Computed effects of sequence changes in a 92-residue minibinder against a bacterial DUF1653 domain-containing protein

The target is a DUF1653 domain-containing protein from Bacteria, possibly one domain of a longer chain, with the sequence: MREVKPNTTWRHFKGATAHVITVAKHSETGEELVIYECTNSENTNHKNGIYARPLDMFLSEVDHDKYPDVKQKYRFELQEIKSVVKK

The binder is a 92-residue minibinder, and its starting sequence is: SENSSPSLLREVDENGRPAVQLFLYKDGKATLELRLPDKNGKPQYAYIDENGKLTGPSESLDYKKILRELIERYKDEPEVKEALEKLLSKAQ

Folding the sequences together gives this model.
Amino acid sequence: MREVKPNTTWRHFKGATAHVITVAKHSETGEELVIYECTNSENTNHKNGIYARPLDMFLSEVDHDKYPDVKQKYRFELQEIKSVVKK
Amino acid sequence: SENSSPSLLREVDENGRPAVQLFLYKDGKATLELRLPDKNGKPQYAYIDENGKLTGPSESLDYKKILRELIERYKDEPEVKEALEKLLSKAQ
């Protein structure tokens, strides 16, 4: 199972960008939640902003029967970071 | 099998949040995402696709000036500079 680390960038299969802030635990159920800022979300049903998604749903695969033209295997895929520059 | 993931060049603001994200794909394509505060400090988002097409608050954003600034900043990194120059050349 892929690990979701804070301060990483992931590509949603509809084109949005997710910047992972942290992985939190739901205080009542114990379920892990990925806390992320979503950007470039024009082609999704979400506005840009901060969201919580269950970890197993964050790591789940694209339903290629529903989206046959999508080549991305996973709903979110990690993007390699080449460098980070403070402004 | 997902070896085609882009390389990401990221600049962060003073709070560690992304301000500039350049995605460099192996086929030579690039995209640019900008996260800029408005006058009230609320983040505004802009996206420049591989064809130089801007999505976002175009009235308040001189993205060609930002591209030229980034080109100068990364002039000693040829792969990054070339990608930024391609985006600027496609911008309308």

Every structure and every effect on binding described here is computed from modelled complexes; none has been measured by experiment.

The first mutant carries one change, arginine 35 to glutamate, on the binder's third strand. It is predicted to be deleterious. The change reverses the side chain's charge from positive to negative, but neither the starting design nor the mutant settles into a well-defined placement on the target. No contact can therefore be compared, and the cause of the predicted loss stays open. The starting design remains the incumbent.

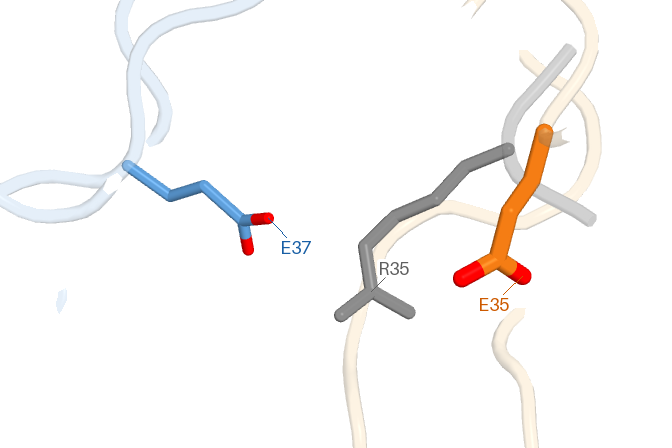
Close-up of arginine 35 to glutamate, with the old side chain in gray, the new one in orange and the target's Glu37 in blue. The close-ups each come from a single predicted structure, whose polar contacts are dashed; the description keeps to bonds found in a majority of the models.

The next mutant combines three changes: arginine 10 to glutamine on the first strand, and tyrosine 74 to isoleucine and glutamate 77 to glutamine, both in loops. Together they are predicted to strengthen binding, and the mutant becomes the incumbent. It has a defined modelled interface, which the starting design lacks. Binder Gln10 packs against target Ile81, and its backbone hydrogen-bonds with the backbones of Lys82 and Val84. Gln77 makes only a light contact with Ser83, and Ile74 has no lasting contact. Removing a positive charge close to the target's Lys82 may help, but the three changes are not separated here.

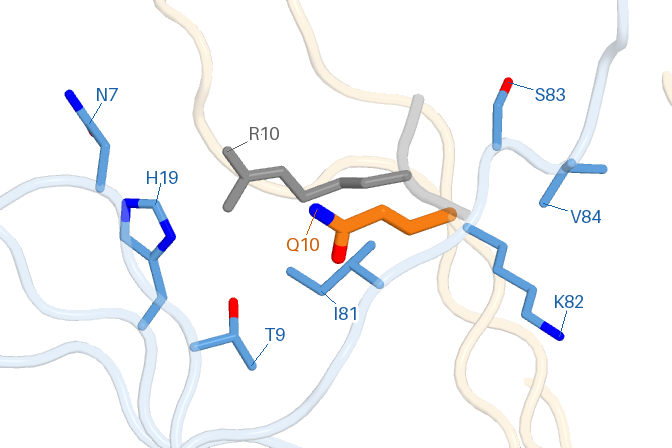
Close-up of arginine 10 to glutamine, with the target's Asn7, Thr9, His19, Ile81, Lys82, Ser83 and Val84 drawn.

Three changes are made next to that incumbent: arginine 17 to leucine in a loop, phenylalanine 23 to serine on the second strand, and lysine 75 to aspartate in another loop. The predicted loss is large, and the incumbent stays. In it, binder Arg17 packs on target Ile21 and forms a salt bridge with Glu37, while Phe23 packs on Thr17. Lys75 has no steady partner. The mutant has no reliable modelled placement. Leucine has no charge with which to keep the link to Glu37, a plausible contribution to the loss, although the effect belongs to the set.

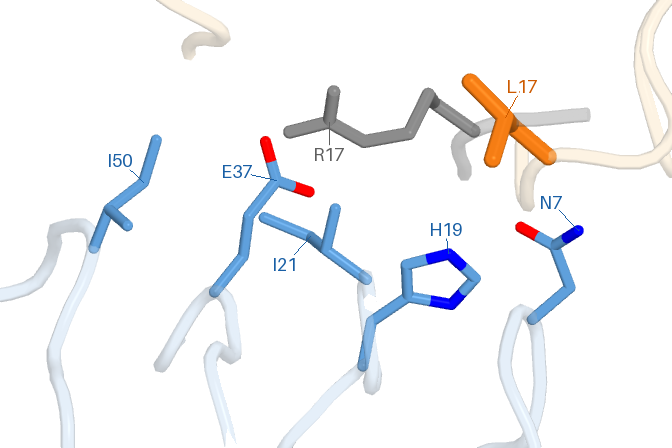
Close-up of arginine 17 to leucine, with the target's Asn7, His19, Ile21, Glu37 and Ile50 drawn.

Another triple mutant changes leucine 8 to glutamate and glutamine 10 to arginine, both on the first strand, and arginine 35 to lysine on the third. Predicted affinity falls sharply, so the incumbent is kept. There, binder Leu8 packs on target Thr9 and Ile81 and shares a backbone hydrogen bond with Lys82. Gln10 also packs on Ile81 and pairs through its backbone with Lys82 and Val84, and Arg35 packs on Glu37 and forms a salt bridge with it. None of these contacts can be assigned with confidence in the mutant. A charged glutamate is probably a poor substitute for leucine beside the hydrophobic Ile81, but the separate contributions are unknown.

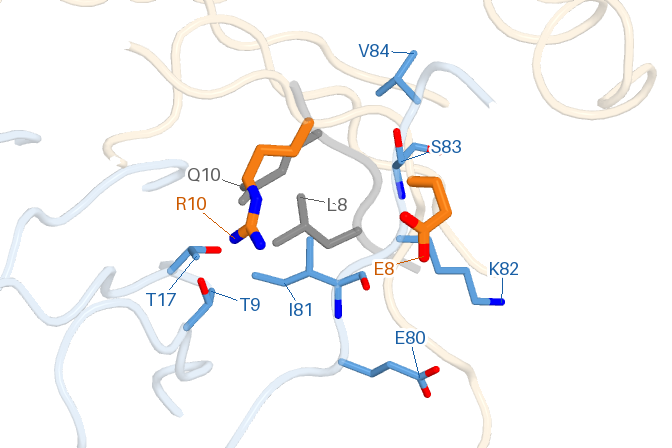
Close-up of leucine 8 to glutamate and glutamine 10 to arginine, laid onto the earlier design's pose, with the target's Thr9, Thr17, Glu80, Ile81, Lys82, Ser83 and Val84 drawn.

The following mutant has a single change, leucine 8 to tyrosine. It is computed to be strongly unfavorable, and the incumbent is unchanged. The residue being replaced is the one that packs on target Thr9 and Ile81 and pairs through its backbone with Lys82; with tyrosine, no dependable placement emerges. Tyrosine is larger than leucine and carries a hydroxyl group, yet its ring could still pack on a hydrophobic neighbor. The contacts therefore do not settle why this change costs so much in this incumbent.

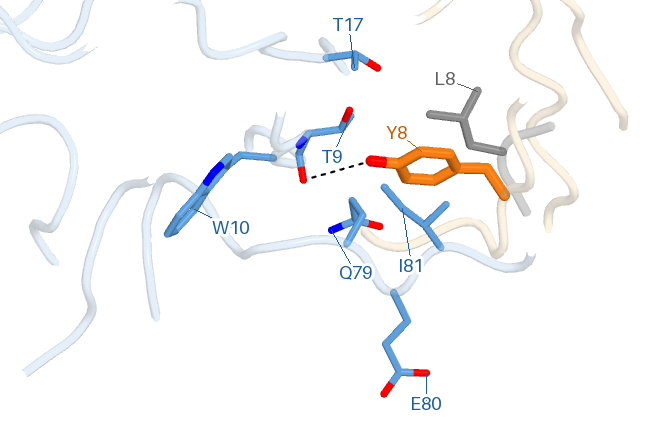
Close-up of leucine 8 to tyrosine, with the target's Thr9, Trp10, Thr17, Gln79, Glu80 and Ile81 drawn.

In the next mutant, leucine 8 becomes tryptophan, proline 18 becomes asparagine, and isoleucine 74 becomes tryptophan. The combination is predicted to weaken binding greatly and is not carried forward. Besides the Leu8 contacts already described, the incumbent has binder Pro18, in a loop, packing on target His19. Ile74, also in a loop, has no steady contact. The modelled placement is lost in the mutant. Asparagine is more polar than proline and may pack less well on His19, but the contacts alone cannot divide the loss among the three changes.

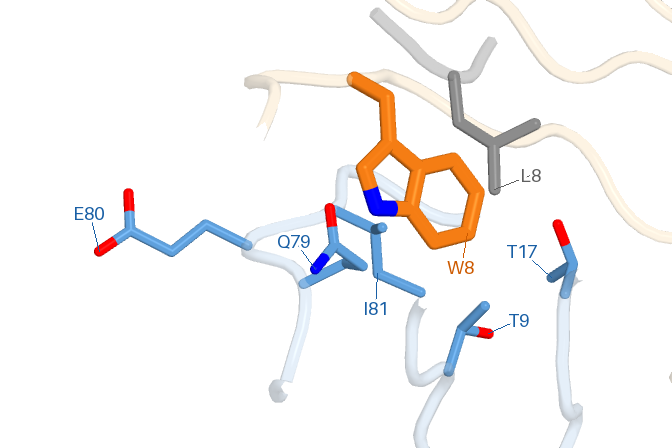
Close-up of leucine 8 to tryptophan, with the target's Thr9, Thr17, Gln79, Glu80 and Ile81 drawn.

A single change follows near the start of the binder, glutamate 2 to lysine. It is predicted to be neutral, and the incumbent stays in place. Glu2 sits in a loop without a steady target contact, and Lys2 only grazes target Arg11. Both of those side chains are positively charged, so the new contact would be expected to offer little.

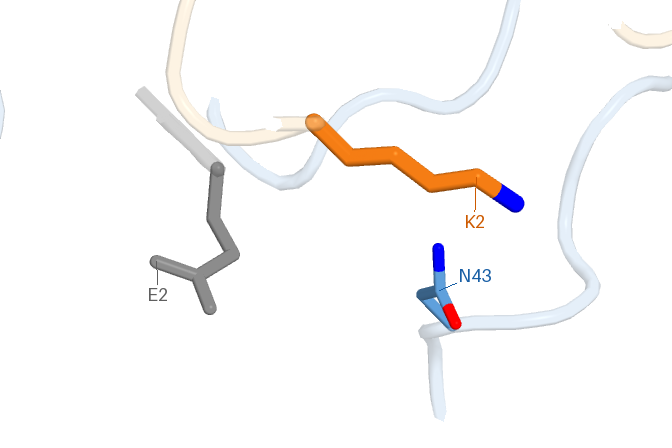
Close-up of glutamate 2 to lysine, with the target's Asn43 drawn.

Glutamine 77 to tyrosine is the only change in the next mutant. Predicted affinity is essentially the same, and glutamine is retained. In the incumbent, this binder loop residue lightly touches target Ser83; Tyr77 instead packs on Lys82. The larger aromatic side chain offers more surface for packing, but here that extra contact is apparently not worth much.

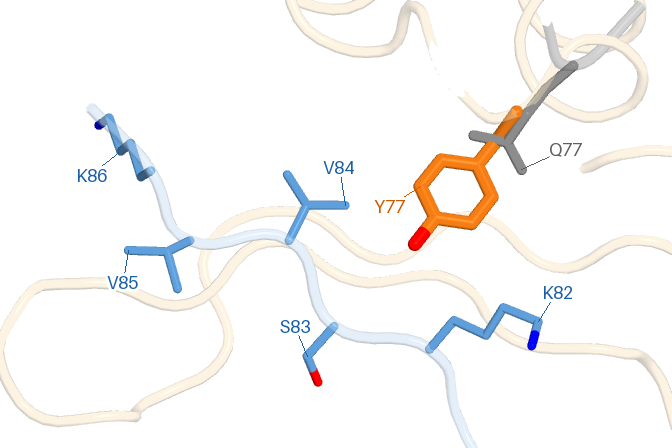
Close-up of glutamine 77 to tyrosine, with the target's Lys82, Ser83, Val84, Val85 and Lys86 drawn.

The next mutant brings together proline 6 to histidine in a loop, glutamate 11 to valine on the first strand, and arginine 17 to asparagine. These changes are predicted to be highly deleterious as a group, leaving the incumbent as it was. Before them, binder Pro6 makes slight contact with target Arg11 and Gln79, Glu11 packs on Val85, and Arg17 packs on Ile21 while holding its salt bridge to Glu37. Afterward, no placement is reliable. Asparagine is neutral and cannot replace that salt bridge, which may explain part of the loss.

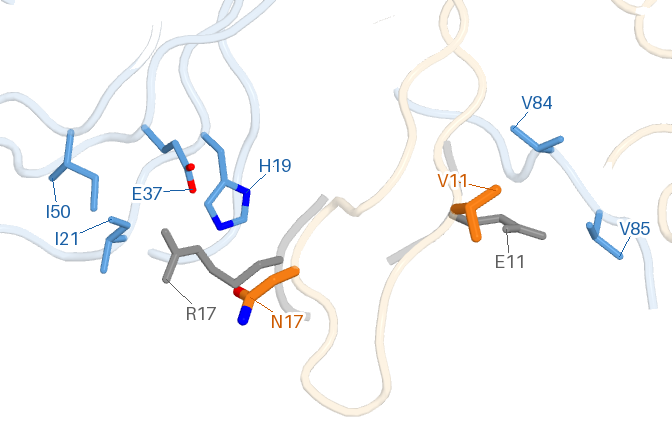
Close-up of glutamate 11 to valine and arginine 17 to asparagine, laid onto the earlier design's pose, with the target's His19, Ile21, Glu37, Ile50, Val84 and Val85 drawn.

Phenylalanine 23 to methionine, on the second strand, is tested alone. It is predicted to be beneficial, and this mutant becomes the incumbent. Phe23 packs on target Thr17, whereas Met23 packs on Asn40. Away from the changed position, binder Gln77 gains a hydrogen bond to Ser83. Methionine remains largely hydrophobic but is more flexible than phenylalanine, which may let it fit this part of the surface better.

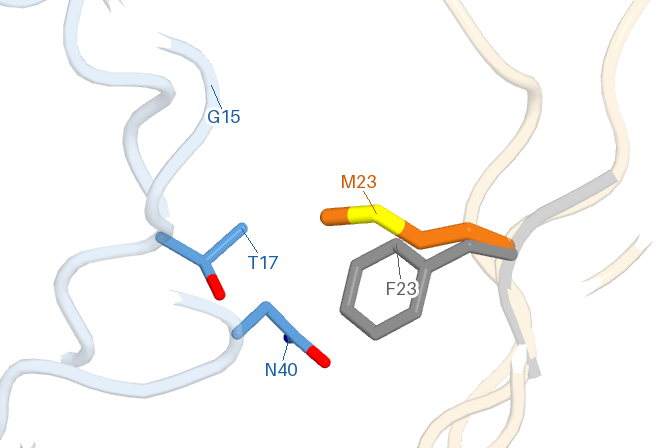
Close-up of phenylalanine 23 to methionine, with the target's Gly15, Thr17 and Asn40 drawn.

With that methionine in place, glutamine 10 to arginine is tried by itself. The result is a large predicted loss, and glutamine stays in the incumbent. Gln10 hydrogen-bonds to target Thr9, packs on Ile81, and now pairs through its backbone with Ser83 and Val85. No defined interface survives in the mutant. Arginine restores a positive charge near the target's lysine-rich final strand, where repulsion is a reasonable explanation. Unlike the earlier combinations, this mutant isolates the cost of arginine at position 10.

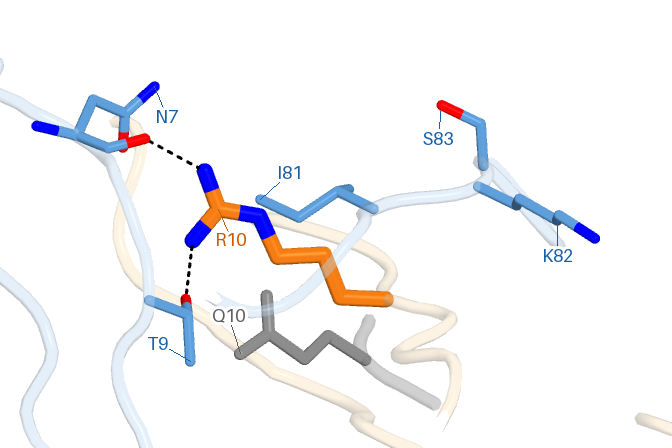
Close-up of glutamine 10 to arginine, with the target's Asn7, Thr9, Ile81, Lys82 and Ser83 drawn.

The next mutant makes three changes close together: glutamate 2 to lysine, serine 7 to threonine and leucine 8 to tyrosine. Binding is predicted to strengthen, and all three enter the new incumbent. Glu2 lightly touches target Lys71, a contact that Lys2 does not keep. Thr7 packs on Lys82 as Ser7 does. Tyr8 retains leucine's packing on Gln79 and Ile81 and its backbone pairing with Lys82. Elsewhere, Leu9 gains packing on Val84, and the backbone pairing of Gln10 moves from Ser83 and Val85 to Lys82 and Val84. The backbone of Pro6 loses its hydrogen bond to Gln79.

Tyrosine 8 is thus compatible with a predicted gain here, although alone in an earlier incumbent it is strongly unfavorable. Its aromatic ring can plausibly pack on Ile81, but the contacts do not explain the reversal or show which change is responsible.

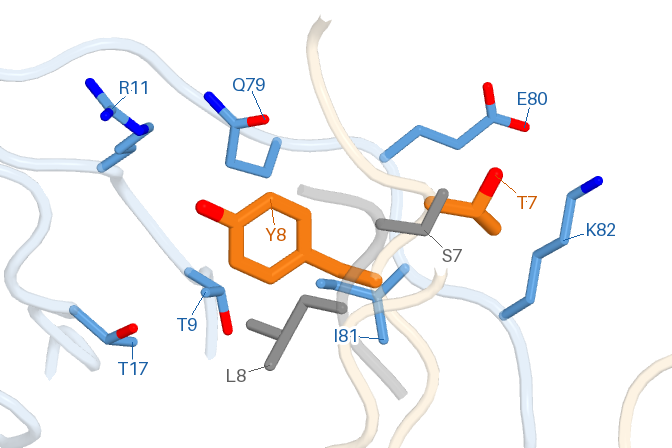
Close-up of leucine 8 to tyrosine and serine 7 to threonine, with the target's Thr9, Arg11, Thr17, Gln79, Glu80, Ile81 and Lys82 drawn.

Leucine 9 to methionine, glutamate 33 to leucine and tyrosine 45 to leucine make up the next mutant. Predicted affinity drops by a wide margin, and the incumbent stands. In it, binder Leu9 packs on target Lys82, Ser83 and Val84. On the third strand, the side chain of Glu33 packs on and hydrogen-bonds to Thr39 and also hydrogen-bonds to the backbone of Asn40. On the fourth, Tyr45 hydrogen-bonds to Glu37 and packs on Glu37, Thr39 and Asn48. The mutant has no trustworthy placement. Leucine side chains cannot form hydrogen bonds, a likely disadvantage at positions 33 and 45, but the methionine change is not separated from them.

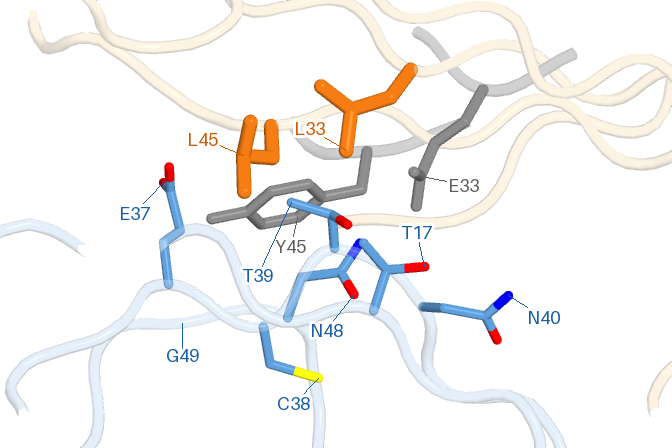
Close-up of tyrosine 45 to leucine and glutamate 33 to leucine, with the target's Thr17, Glu37, Cys38, Thr39, Asn40, Asn48 and Gly49 drawn.

Glutamine 21 to asparagine, tyrosine 47 to valine and isoleucine 74 to leucine are then combined. This set is computed to be unfavorable and is left behind. Gln21, on the second strand, hydrogen-bonds to target Thr17, while Asn21 only brushes it. Tyr47, on the fourth strand, packs on Asn40; Val47 packs on Asn40 and Ser41. Ile74 packs on Val84 and Leu74 on Val85. The whole placement also shifts: Pro6 gains packing on Arg11, and Tyr8 gains packing on Thr9 and a hydrogen bond to Thr17. In exchange, Leu9 loses Val84, and Gln10 loses its backbone pairing with Lys82 and Val84. Asparagine's shorter side chain may reach Thr17 less well, though this cannot be isolated from the other changes.

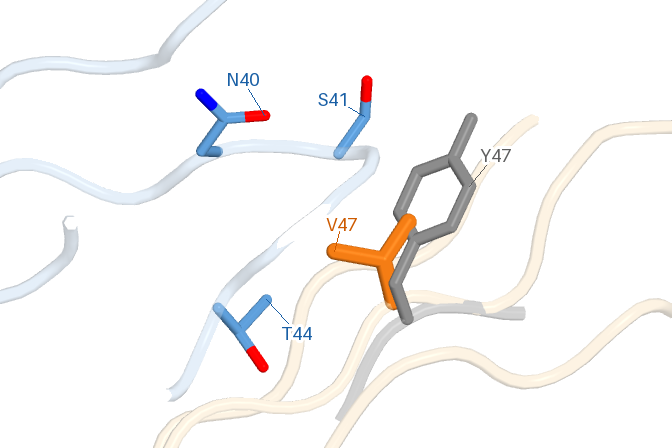
Close-up of tyrosine 47 to valine, with the target's Asn40, Ser41 and Thr44 drawn.

Lysine 53 to asparagine, on the fifth strand, is examined alone. No meaningful difference in binding is predicted, and lysine remains in the incumbent. Neither side chain has a steady target contact, so a small effect is unsurprising. Some contacts do appear elsewhere: binder Glu33 packs on target Asn40 and hydrogen-bonds to Asn48, and Tyr47 packs on Glu42. They bring no clear predicted benefit.

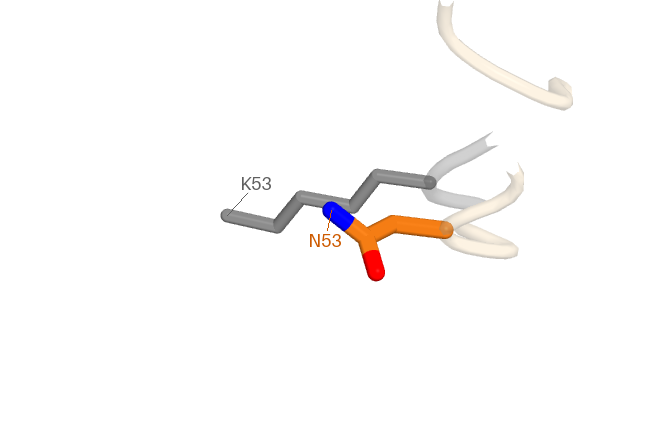
Close-up of lysine 53 to asparagine, with no target residue close enough to be drawn.

The next combination is arginine 17 to leucine, proline 18 to asparagine and glutamine 21 to histidine. It is predicted to be severely deleterious, and the incumbent is retained. The three original residues meet neighboring parts of the target: Arg17 packs on Ile21 and forms a salt bridge with Glu37, Pro18 packs on His19, and Gln21 hydrogen-bonds to Thr17. No such contact can be relied on in the mutant. Loss of arginine's charge opposite Glu37 again offers a partial explanation, with the other two changes still entangled.

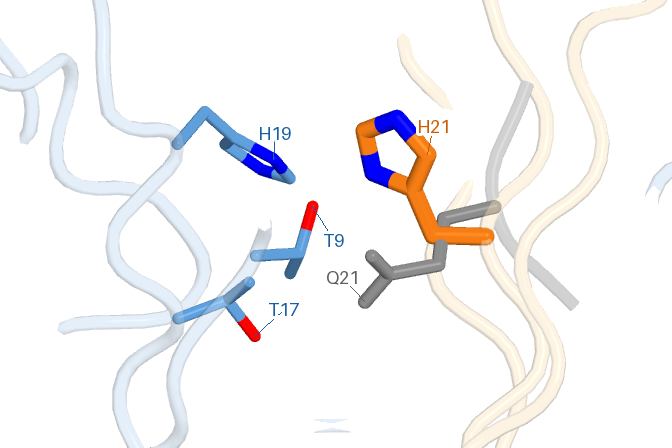
Close-up of glutamine 21 to histidine, with the target's Thr9, Thr17 and His19 drawn.

Aspartate 49 to asparagine, lysine 53 to asparagine and leucine 87 to isoleucine are made together, on the fourth strand, the fifth strand and the second helix. The mutant is predicted to bind better and becomes the incumbent. None of the three positions has a steady target contact before or after. The placement nevertheless shifts. The backbones of Lys2 and Asn15 gain hydrogen bonds to target Arg11 and Asn7, respectively, and Ser5 gains one to Gln79. Arg17 loses its packing on Ile21, and Arg35 loses both its packing on Glu37 and its salt bridge to it. Lysine 53 to asparagine alone is neutral in the preceding incumbent, and the contacts do not reveal how this set produces the predicted gain.

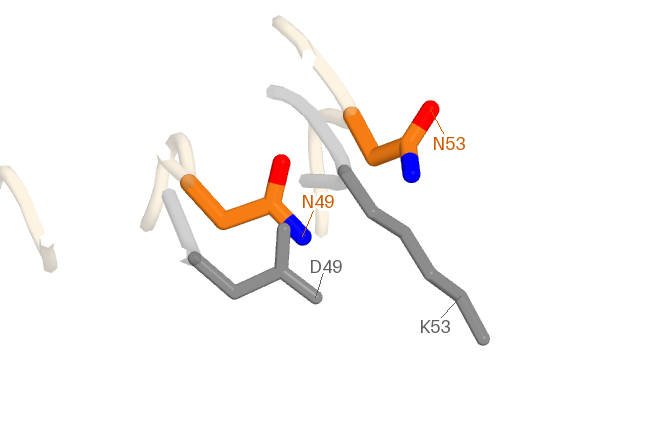
Close-up of aspartate 49 to asparagine and lysine 53 to asparagine, with no target residue close enough to be drawn.

This last mutant is the best design overall, with a large predicted improvement over the start and a well-defined modelled interface. Its sequence is: SKNSSPTYLQEVDENGRPAVQLMLYKDGKATLELRLPDKNGKPQYAYINENGNLTGPSESLDYKKILRELIERIKDQPEVKEALEKILSKAQ

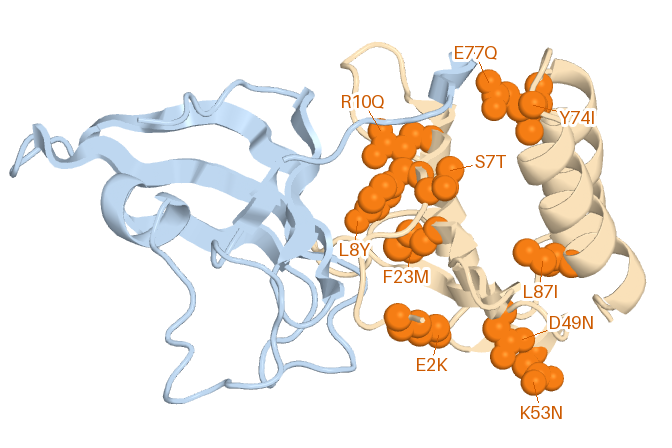
The whole final complex, with the target in pale blue, the binder in pale orange and the side chains that differ from the start shown as orange spheres.

For this target, the predictions favor a binder whose first strand pairs with the target's final strand. Position 10 is the clearest case: neutral glutamine is favored, and arginine is best avoided. In the final model, Gln10 hydrogen-bonds to Thr9, packs on Ile81 and pairs through its backbone with Ser83 and Val85. Val12 extends the pairing to Val85 and Lys87. Position 8 needs a side chain that can pack on Gln79 and Ile81. Leucine and tyrosine both do so, but tyrosine's predicted value depends on the surrounding design, while glutamate and tryptophan appear only in unfavorable combinations.

Around Glu37, the models favor a positive charge at position 17 and a tyrosine at 45, which supplies both packing and a hydrogen bond. Arginine 17 is best kept: every set replacing it with a neutral residue has a large predicted loss, though never in isolation. The salt bridge from Arg35 is absent from the final model, so it does not appear essential there. Glutamate 33 suits Thr39 and the backbone of Asn40, and glutamine 21 suits Thr17; replacements at either position occur only in unfavorable sets. Proline 18 is likewise a cautious choice for packing on His19.

At position 23, methionine beside Asn40 is favored over phenylalanine, while serine appears only in a strongly unfavorable set. The position 77 loop tolerates glutamine or tyrosine. Changes away from the interface deserve attention too, since the last set improves the prediction without touching the target directly, but they give no simple rule about side chains. The main things to avoid are added positive charge at position 10 and, more tentatively, the loss of polar or charged partners around Thr17, Glu37 and Thr39.